Scientist: The surface this nanobody covers combines short strands and neighboring loops on a carboxypeptidase regulatory-like domain-containing protein from Gimesia.

Target: MVSISRFSSQFLLFMIIFIALGCGQRGSDQPDLGYVQGTVTMDGKPFVGAIIVFSPENGRQSAGTLDENGKYELEYMHHSKGAKLGSHTIGFGTPTGETLAVPIPKKYLYGTETGLKAEVKPGNNSFDFSLKSK

Starting binder: EVQLVESGGGLVQAGGSLRLSCAASGFTISGSESYWYRQAPGKEREWVAAIDSEGDTEYADSVKGRFTISRDNSKNTVYLQMNSLKPEDTAVYYCNVDKWTRSGTLLTYWGQGTQVTVSS

Backbone model:
Amino acid sequence: MVSISRFSSQFLLFMIIFIALGCGQRGSDQPDLGYVQGTVTMDGKPFVGAIIVFSPENGRQSAGTLDENGKYELEYMHHSKGAKLGSHTIGFGTPTGETLAVPIPKKYLYGTETGLKAEVKPGNNSFDFSLKSK
Amino acid sequence: EVQLVESGGGLVQAGGSLRLSCAASGFTISGSESYWYRQAPGKEREWVAAIDSEGDTEYADSVKGRFTISRDNSKNTVYLQMNSLKPEDTAVYYCNVDKWTRSGTLLTYWGQGTQVTVSS
């Protein structure tokens, strides 16, 4: 492994250098992401069907849809799993054409000061939220 | 009556250029997050490019440097300028737009797609 790794590492290093030289300009558009999943409840029950949104201080948000168990997994721009590294404010919304069984209280609406925060780190992250309707 | 209608697809030789348009009606594209996806026969749909509500762009590695996404709010239209086309770019191209209302509803719309065929 070590002798093969030396030749492979040297070849991989050239491939990494070519990618890094090209990606220096390509990578400026796509931030490093952490994977994010979790569970949301409303008054102790699964919060179903809403969109959960993670909004970073700078750059693009990530979102996921709450399933029948109130579980979500974030996607960045509908194509990559996760969210930007760093601090996020969390809010909720309703998908087009949907009526949620439990409406989103105004204090938790996307675009308001919800008071919900998370710090996304490299690798796997889990954030749970316990919401109250009143 | 909200619609997204893609146009500008067609047959082009390798190395050529096409400009795709995605015209929105029934809502204002200003302040939206807009995307281009493509799907080649027998393959899963893949993301191509994005432009956010502030005009910041991102591109898939396979198209970066060749494709440019833009938005013209006065024409209510999103564009994809495709240069240096390759046979691998052959696909149906789909426009997707997300926009939040002030009431907290996410408006999500998809166009019907436009065929791009790049001959060698």
């Amino acid at each position: 492994m070590v002798s093969i790794s030396r030749f492979s590492s040297q070849f991989l290093l050239f491939m990494i250098i070519f990618i890094a030289l090209g990606c220096g300009q390509r990578g400026s558009d796509q931030p490093d992401l952490g994977y994010v999943q979790g569970t949301v409840t409303m008054d102790g029950k699964p919060f179903v069907g809403a969109i959960i949104v993670f909004s970073p201080e700078n750059g693009r948000q990530s979102a996921g849809t709450l399933d029948e168990n109130g579980k979500y997994e974030l996607e960045y721009m509908h194509h990559s799993k996760g969210a930007k590294l760093g601090s996020h404010t969390i809010g909720f919304g309703t998908p087009t054409g949907e009526t949620l069984a439990v409406p989103i209280p105004k204090k938790y609406l996307y675009g308001t000061e919800t008071g919900l925060k998370a710090e996304v780190k490299p690798g796997n992250n889990s954030f749970d939220f316990s919401l109250k309707s009143k | 009556e909200v619609q997204l209608v893609e146009s500008g697809g067609g047959l082009v030789q390798a190395g050529g250029s096409l400009r795709l348009s995605c015209a929105a009606s029934g809502f204002t594209i200003s302040g939206s997050e807009s995307y281009w996806y493509r799907q080649a026969p027998g393959k899963e749909r893949e993301w191509v490019a994005a432009i956010d509500s502030e005009g910041d762009t991102e591109y898939a590695d396979s198209v970066k440097g060749r494709f440019t996404i833009s938005r013209d709010n006065s024409k209510n239209t999103v564009y994809l300028q495709m240069n240096s086309l390759k046979p691998e770019d052959t696909a149906v191209y789909y426009c997707n737009v997300d926009k939040w209302t002030r009431s907290g509803t996410l408006l999500t719309y998809w166009g019907q797609g436009t065929q791009v065929t790049v001959s060698s």

Numbering runs sequentially along each chain, without an antibody scheme. How do they meet?

Colleague: The binder's CDR1, CDR2 and framework cover target D29, Q30, R60 and Y76 through H79. CDR3 lies over target I51, V53 and Y110 and hydrogen-bonds along the backbone at T94 and T96. Every structure and outcome here is computed, with no binding measurements behind it. Each variant is built on the best design so far, the reference.

Scientist: Does the variant with E33W, E58A and N96G bind more tightly or more loosely than the starting reference?

Colleague: More loosely, by prediction, with no dependable placement on the target. Binder E33 in CDR1 forms a salt bridge with target R60, while E58 in CDR2 hydrogen-bonds to target Q30 and Y76. Tryptophan and alanine remove both carboxylates, a plausible cost. N96 in CDR3 only grazes target H78, but its replacement cannot be judged separately.

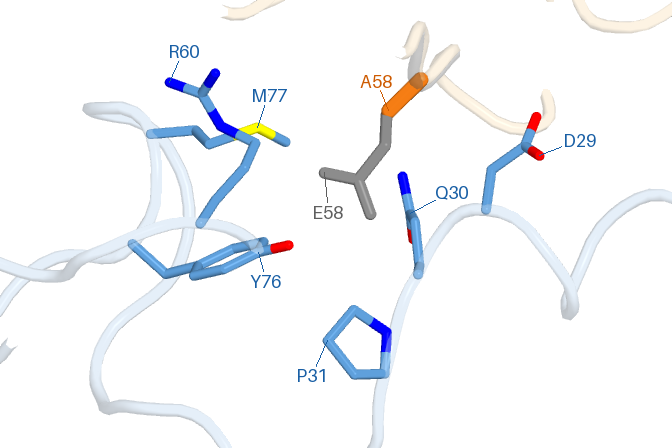
E58A overlaid on the earlier pose near target D29, Q30, Y76 and M77, with the old side chain gray, the new orange and target residues blue. Here and below, any dashes link polar atoms that lie close in one sampled model; only those that persist from model to model count as bonds in the text.

Scientist: Is E33T with T57H and T105W worth synthesizing for tighter binding?

Colleague: No, predicted binding is far worse, and the arrangement is uncertain. Threonine cannot reproduce the salt bridge to target R60. Binder T57 in CDR2 and T105 in CDR3 only brush target D29 and T94 through T96, respectively, though larger rings there might add crowding.

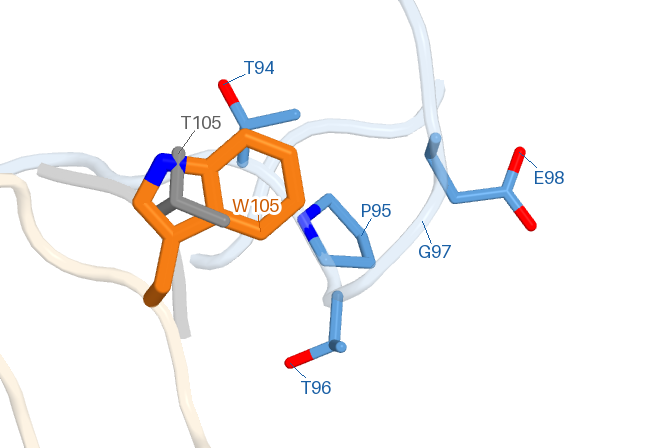
T105W beside target T94, P95 and T96.

Scientist: Do E54F and G104A weaken binding?

Colleague: No, they strengthen it in the prediction, and this becomes the reference. Binder 104 in CDR3 keeps its backbone hydrogen bond with target T94, and alanine's methyl group adds contact with target L109 and Y110. Neither residue at CDR2 position 54 touches the target consistently. Filling a small hydrophobic space is a likely explanation, though the replacements are not separated.

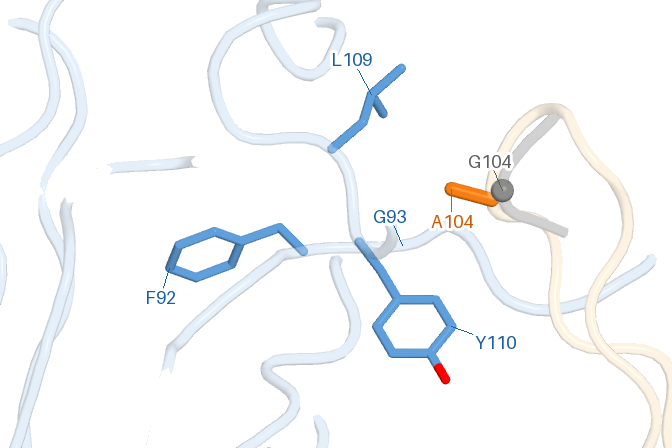
G104A near target L109 and Y110, with the old binder overlaid on the new pose.

Scientist: How would binding shift with D52Y and L106I?

Colleague: It is predicted to weaken greatly, leaving no reliable pose. Binder D52 in CDR2 rests against target R60. L106 in CDR3 contacts target I51 and makes backbone hydrogen bonds with T94 and T96. Tyrosine removes a negative charge beside arginine, while isoleucine branches closer to the backbone. Either could be responsible.

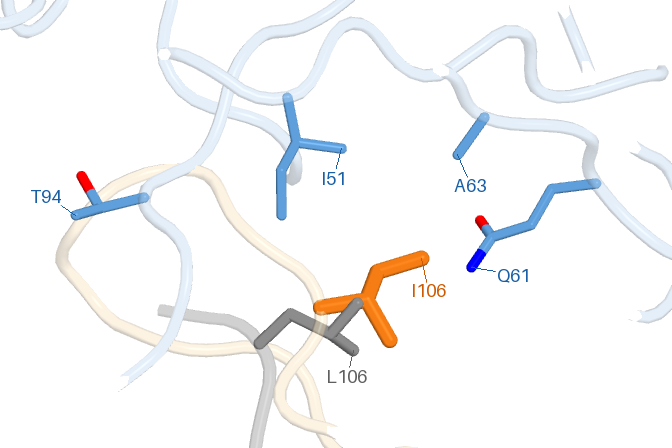
L106I overlaid on the earlier pose near target I51 and T94.

Scientist: True or false: Y59K with A104V boosts affinity.

Colleague: False; predicted affinity falls. Valine retains alanine's contacts with target T94, L109 and Y110. In CDR2, K59 makes a backbone hydrogen bond with target S28, where tyrosine only skimmed D29. However, the binder shifts and its framework K64 loses a salt bridge to target D29, which may outweigh that gain.

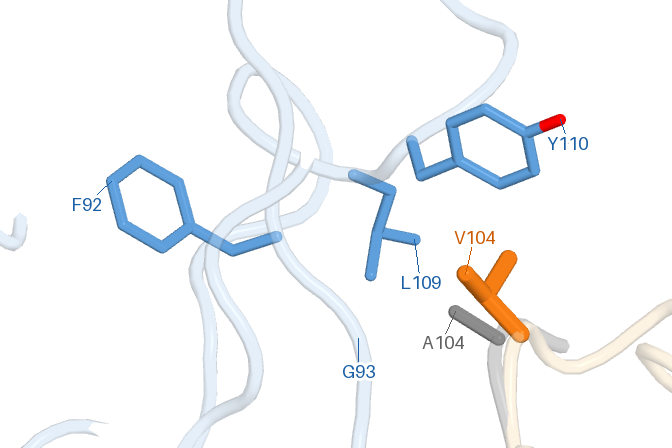
A104V near target L109 and Y110, with the old binder overlaid on the new pose.

Scientist: Does T108K bind more tightly or more loosely?

Colleague: Neither; modelled binding is about the same, so the reference stays. This CDR3 threonine lightly touches target T96. Lysine also reaches H78 as the pose moves, but both contacts are glancing and apparently add little.

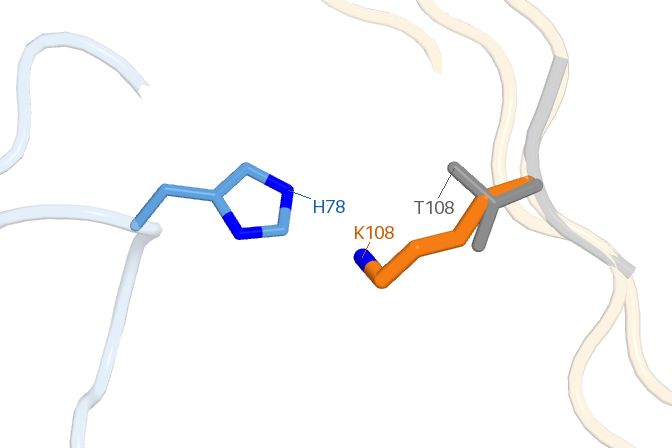
T108K near target H78, with the old binder overlaid on the new pose.

Scientist: Is Y35P worth making?

Colleague: No, it is expected to bind worse. The CDR1 tyrosine lies against target M77 and H78, whereas proline keeps no stable contact and may distort the binder's backbone. Binder W47 also loses target M77, and K64 loses D29. A new contact between binder E58 and target Q30 does not appear to compensate.

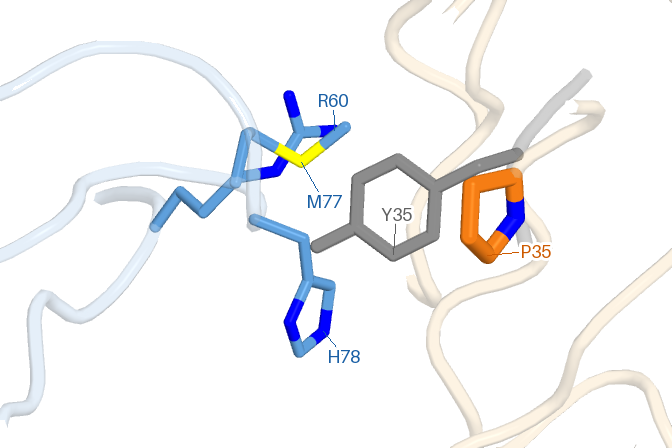
Y35P beside target R60, M77 and H78.

Scientist: Does W100F weaken binding?

Colleague: Yes, according to the prediction. The CDR3 tryptophan spans target I51, V53, G93 and Y110, while phenylalanine reaches only V53 and Y110. The smaller ring presumably covers this nonpolar patch less well here, although binder K64 gains a hydrogen bond to target S28.

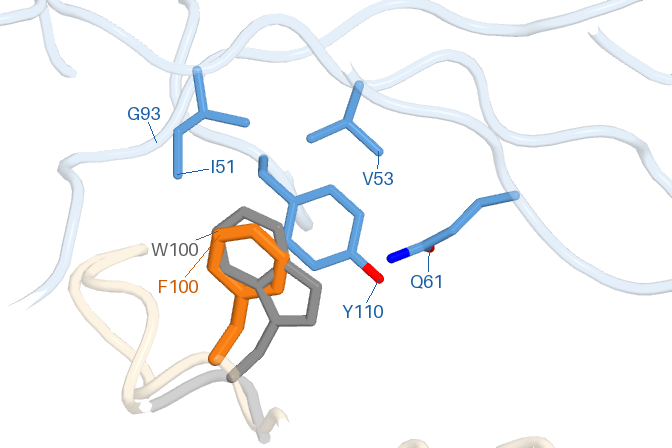
W100F among target I51, V53, G93 and Y110.

Scientist: How would binding shift with Y35H, E58Y and W100F together?

Colleague: It strengthens in the model, giving a new reference. Binder Y58 gives up glutamate's salt bridge to target R60, but lies against D29, R60, Y76 and M77 and still hydrogen-bonds to Y76. H35 only grazes target M77, and F100 covers target I51 and Y110.

The pose shifts, bringing binder F54 against target G59 and R60, and W47 against H78. Binder K64 loses contact with target D29, and D98 loses its hydrogen bond to H78. The new aromatic contacts may explain the gain. Since W100F alone is unfavorable, its effect here is either offset or altered by the other replacements.

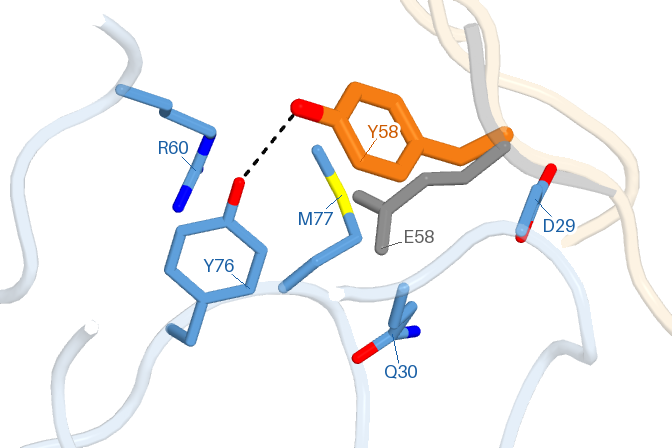
E58Y near target D29, R60, Y76 and M77, with the old binder overlaid on the new pose.

Scientist: True or false: E33M, Y58Q and N96L raise affinity.

Colleague: False; computed affinity drops sharply, and no trustworthy complex emerges. Methionine removes the charge paired with target R60, and glutamine lacks the ring that rests on Y76 and M77. Binder N96 has no persistent target contact to lose, though leucine could affect the fold.

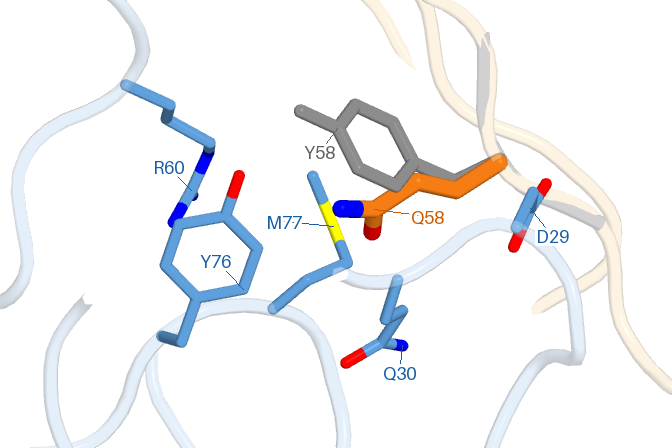
Y58Q overlaid on the earlier pose near target R60, Y76 and M77.

Scientist: Does E33F alone bind more tightly or more loosely?

Colleague: Far more loosely, in the prediction, again without a credible pose. This isolates position 33. Phenylalanine cannot form a salt bridge with target R60, and I infer that this charge pair anchors the binder, consistent with every other variant that replaces E33.

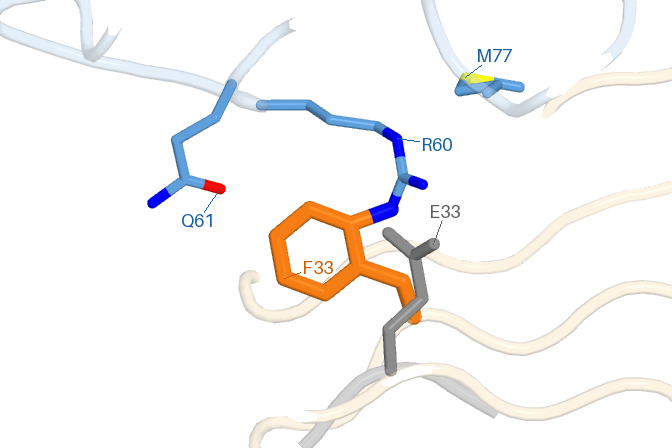
E33F beside target R60, Q61 and M77.

Scientist: Is Y58D with F100W and T108K worth synthesizing?

Colleague: No, it is predicted to bind much worse. Binder D58 keeps only target M77, losing D29, R60 and Y76. W100 regains target V53 and G93, while K108 touches T96 without threonine's hydrogen bond. The pose moves, and binder A50 loses target M77 while L106 loses a backbone bond to T96. I suspect the short aspartate most, but it is not isolated.

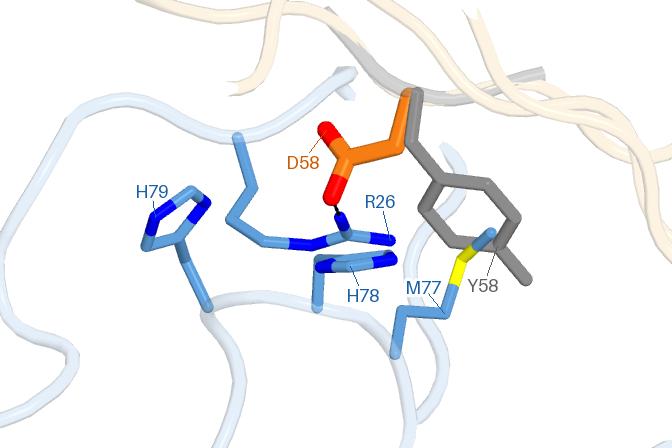
Y58D near target M77, H78 and H79, with the old binder overlaid on the new pose.

Scientist: Does S103I weaken binding?

Colleague: Yes, modelled binding is weaker. Serine and isoleucine at this CDR3 position both just skim target L109, so the added hydrophobic bulk finds little to cover. The binder shifts and its Y58 loses target D29, which may account for the decline.

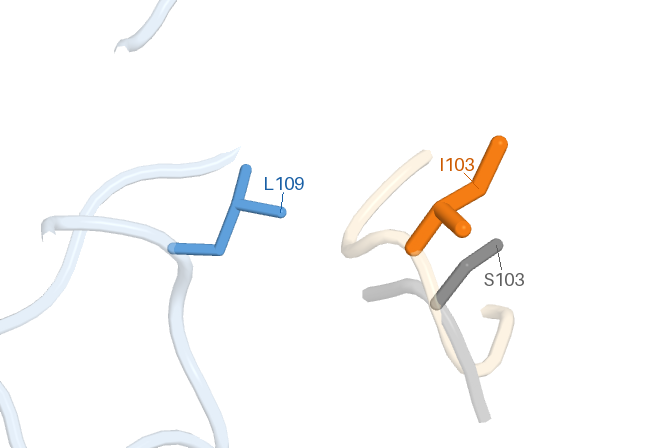
S103I near target L109, with the old binder overlaid on the new pose.

Scientist: How would binding shift with D98E?

Colleague: It is predicted to strengthen, and the variant becomes the reference. This CDR3 side chain grows longer and keeps its charge. Neither version touches the target consistently, so the contacts do not explain the improvement.

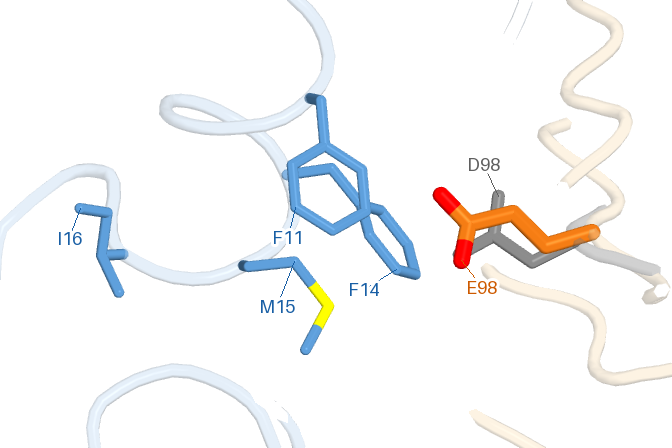
D98E with target F11, F14, M15 and I16.

Scientist: True or false: F54Q with L107V boosts affinity.

Colleague: False; expected affinity goes down. Binder F54 lies on target G59 and R60. Glutamine stays against G59 and hydrogen-bonds to its backbone, but leaves R60. Either residue at CDR3 position 107 only brushes target T96. Losing the ring against arginine may be the cost, despite new contacts from binder D56, Y58 and T105 to target S28, R60 and T94, respectively.

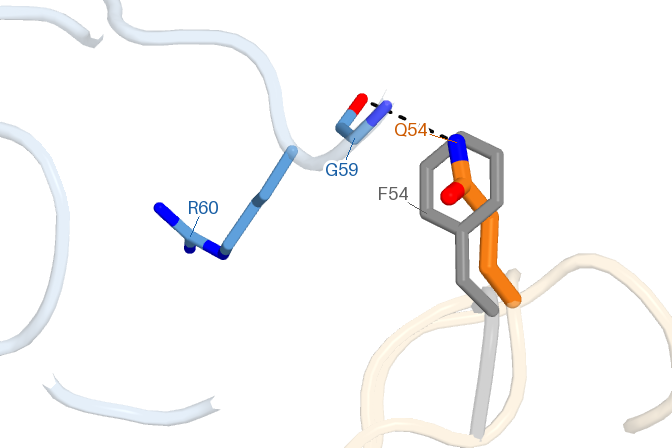
F54Q beside target G59 and R60.

Scientist: Does D52R with L106I bind more tightly or more loosely?

Colleague: Much more loosely, as modelled, with no convincing placement. Arginine puts a positive charge where aspartate meets target R60, and isoleucine might disturb the fit at target I51, T94 and T96. Both variants altering binder 52 also contain L106I, so the cause remains unresolved.

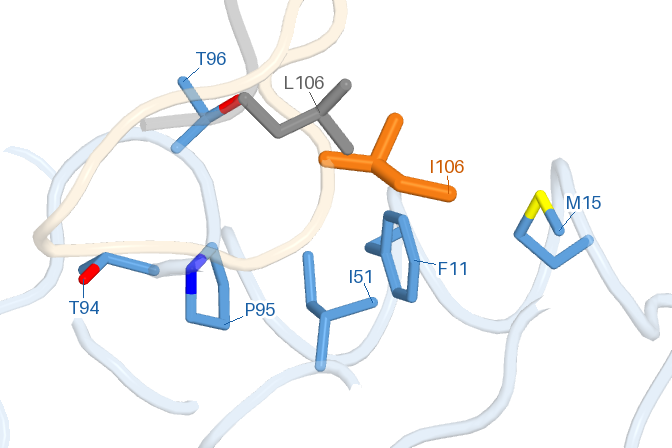
L106I overlaid on the earlier pose near target I51, T94, P95 and T96.

Scientist: Is Y58D with F100W and T105V worth making?

Colleague: No, predicted binding is far worse. Binder D58 again retains only target M77, losing D29, Q30 and Y76. W100 adds target V53 and G93, while V105 merely grazes T94 through T96. Binder W47 trades target M77 and H78 for H79, A50 loses M77, and E98 gains a hydrogen bond to H78. Broader coverage by tryptophan apparently cannot repay the losses around target Y76 and M77.

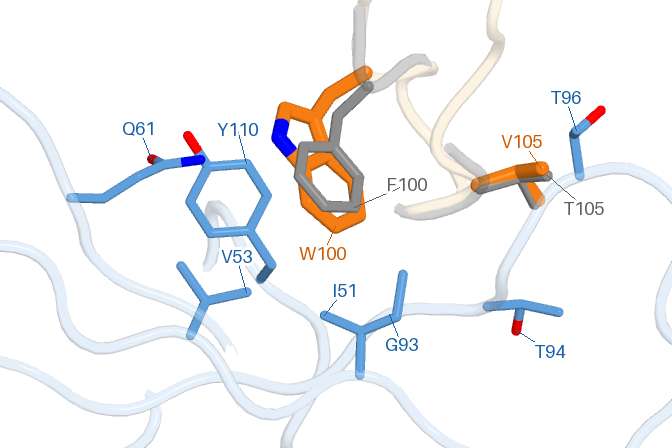
F100W and T105V near target I51, V53, G93, T94, T96 and Y110.

Scientist: Which design is best overall?

Colleague: The one carrying Y35H, E54F, E58Y, D98E, W100F and G104A. It has a confidently modelled interface and is predicted to bind far better than the start.

Final binder: EVQLVESGGGLVQAGGSLRLSCAASGFTISGSESHWYRQAPGKEREWVAAIDSFGDTYYADSVKGRFTISRDNSKNTVYLQMNSLKPEDTAVYYCNVEKFTRSATLLTYWGQGTQVTVSS

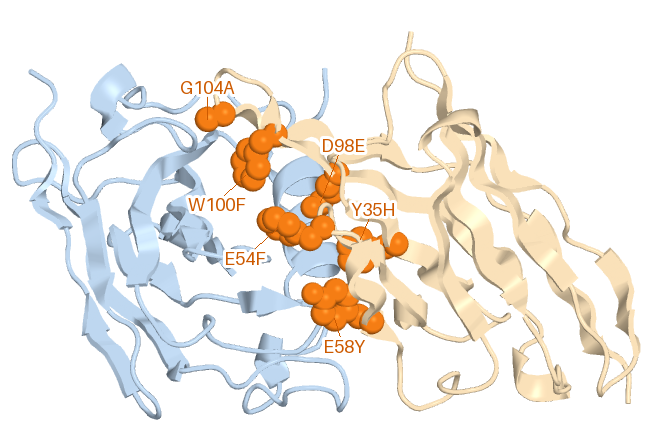
The whole final complex, with the target pale blue, the binder pale orange and side chains differing from the start as orange spheres.

Scientist: What does this target want from a binder?

Colleague: The predictions most clearly favor glutamate at binder 33, paired with target R60, in a setting that also places D52 and aromatic F54 against that arginine. At binder 58 they favor a side chain long enough to contact target M77 and hydrogen-bond to Y76, with tyrosine in the best combination. Binder H35, W47 and A50 complete the cover over M77.

In CDR3, they favor an aromatic at 100 over target I51 and Y110, with the preferred ring size possibly depending on the rest of the design. Small A104 suits target L109 and Y110, L106 meets I51, and binder 104, 106 and 108 supply backbone hydrogen bonds along target T94 and T96. E98 is favored for unclear reasons.

The predictions argue against uncharged replacements at binder 33, proline at 35 and isoleucine at 103. On evidence from combined replacements only, they also discourage alanine, glutamine or aspartate at 58, and changing D52 and L106 together.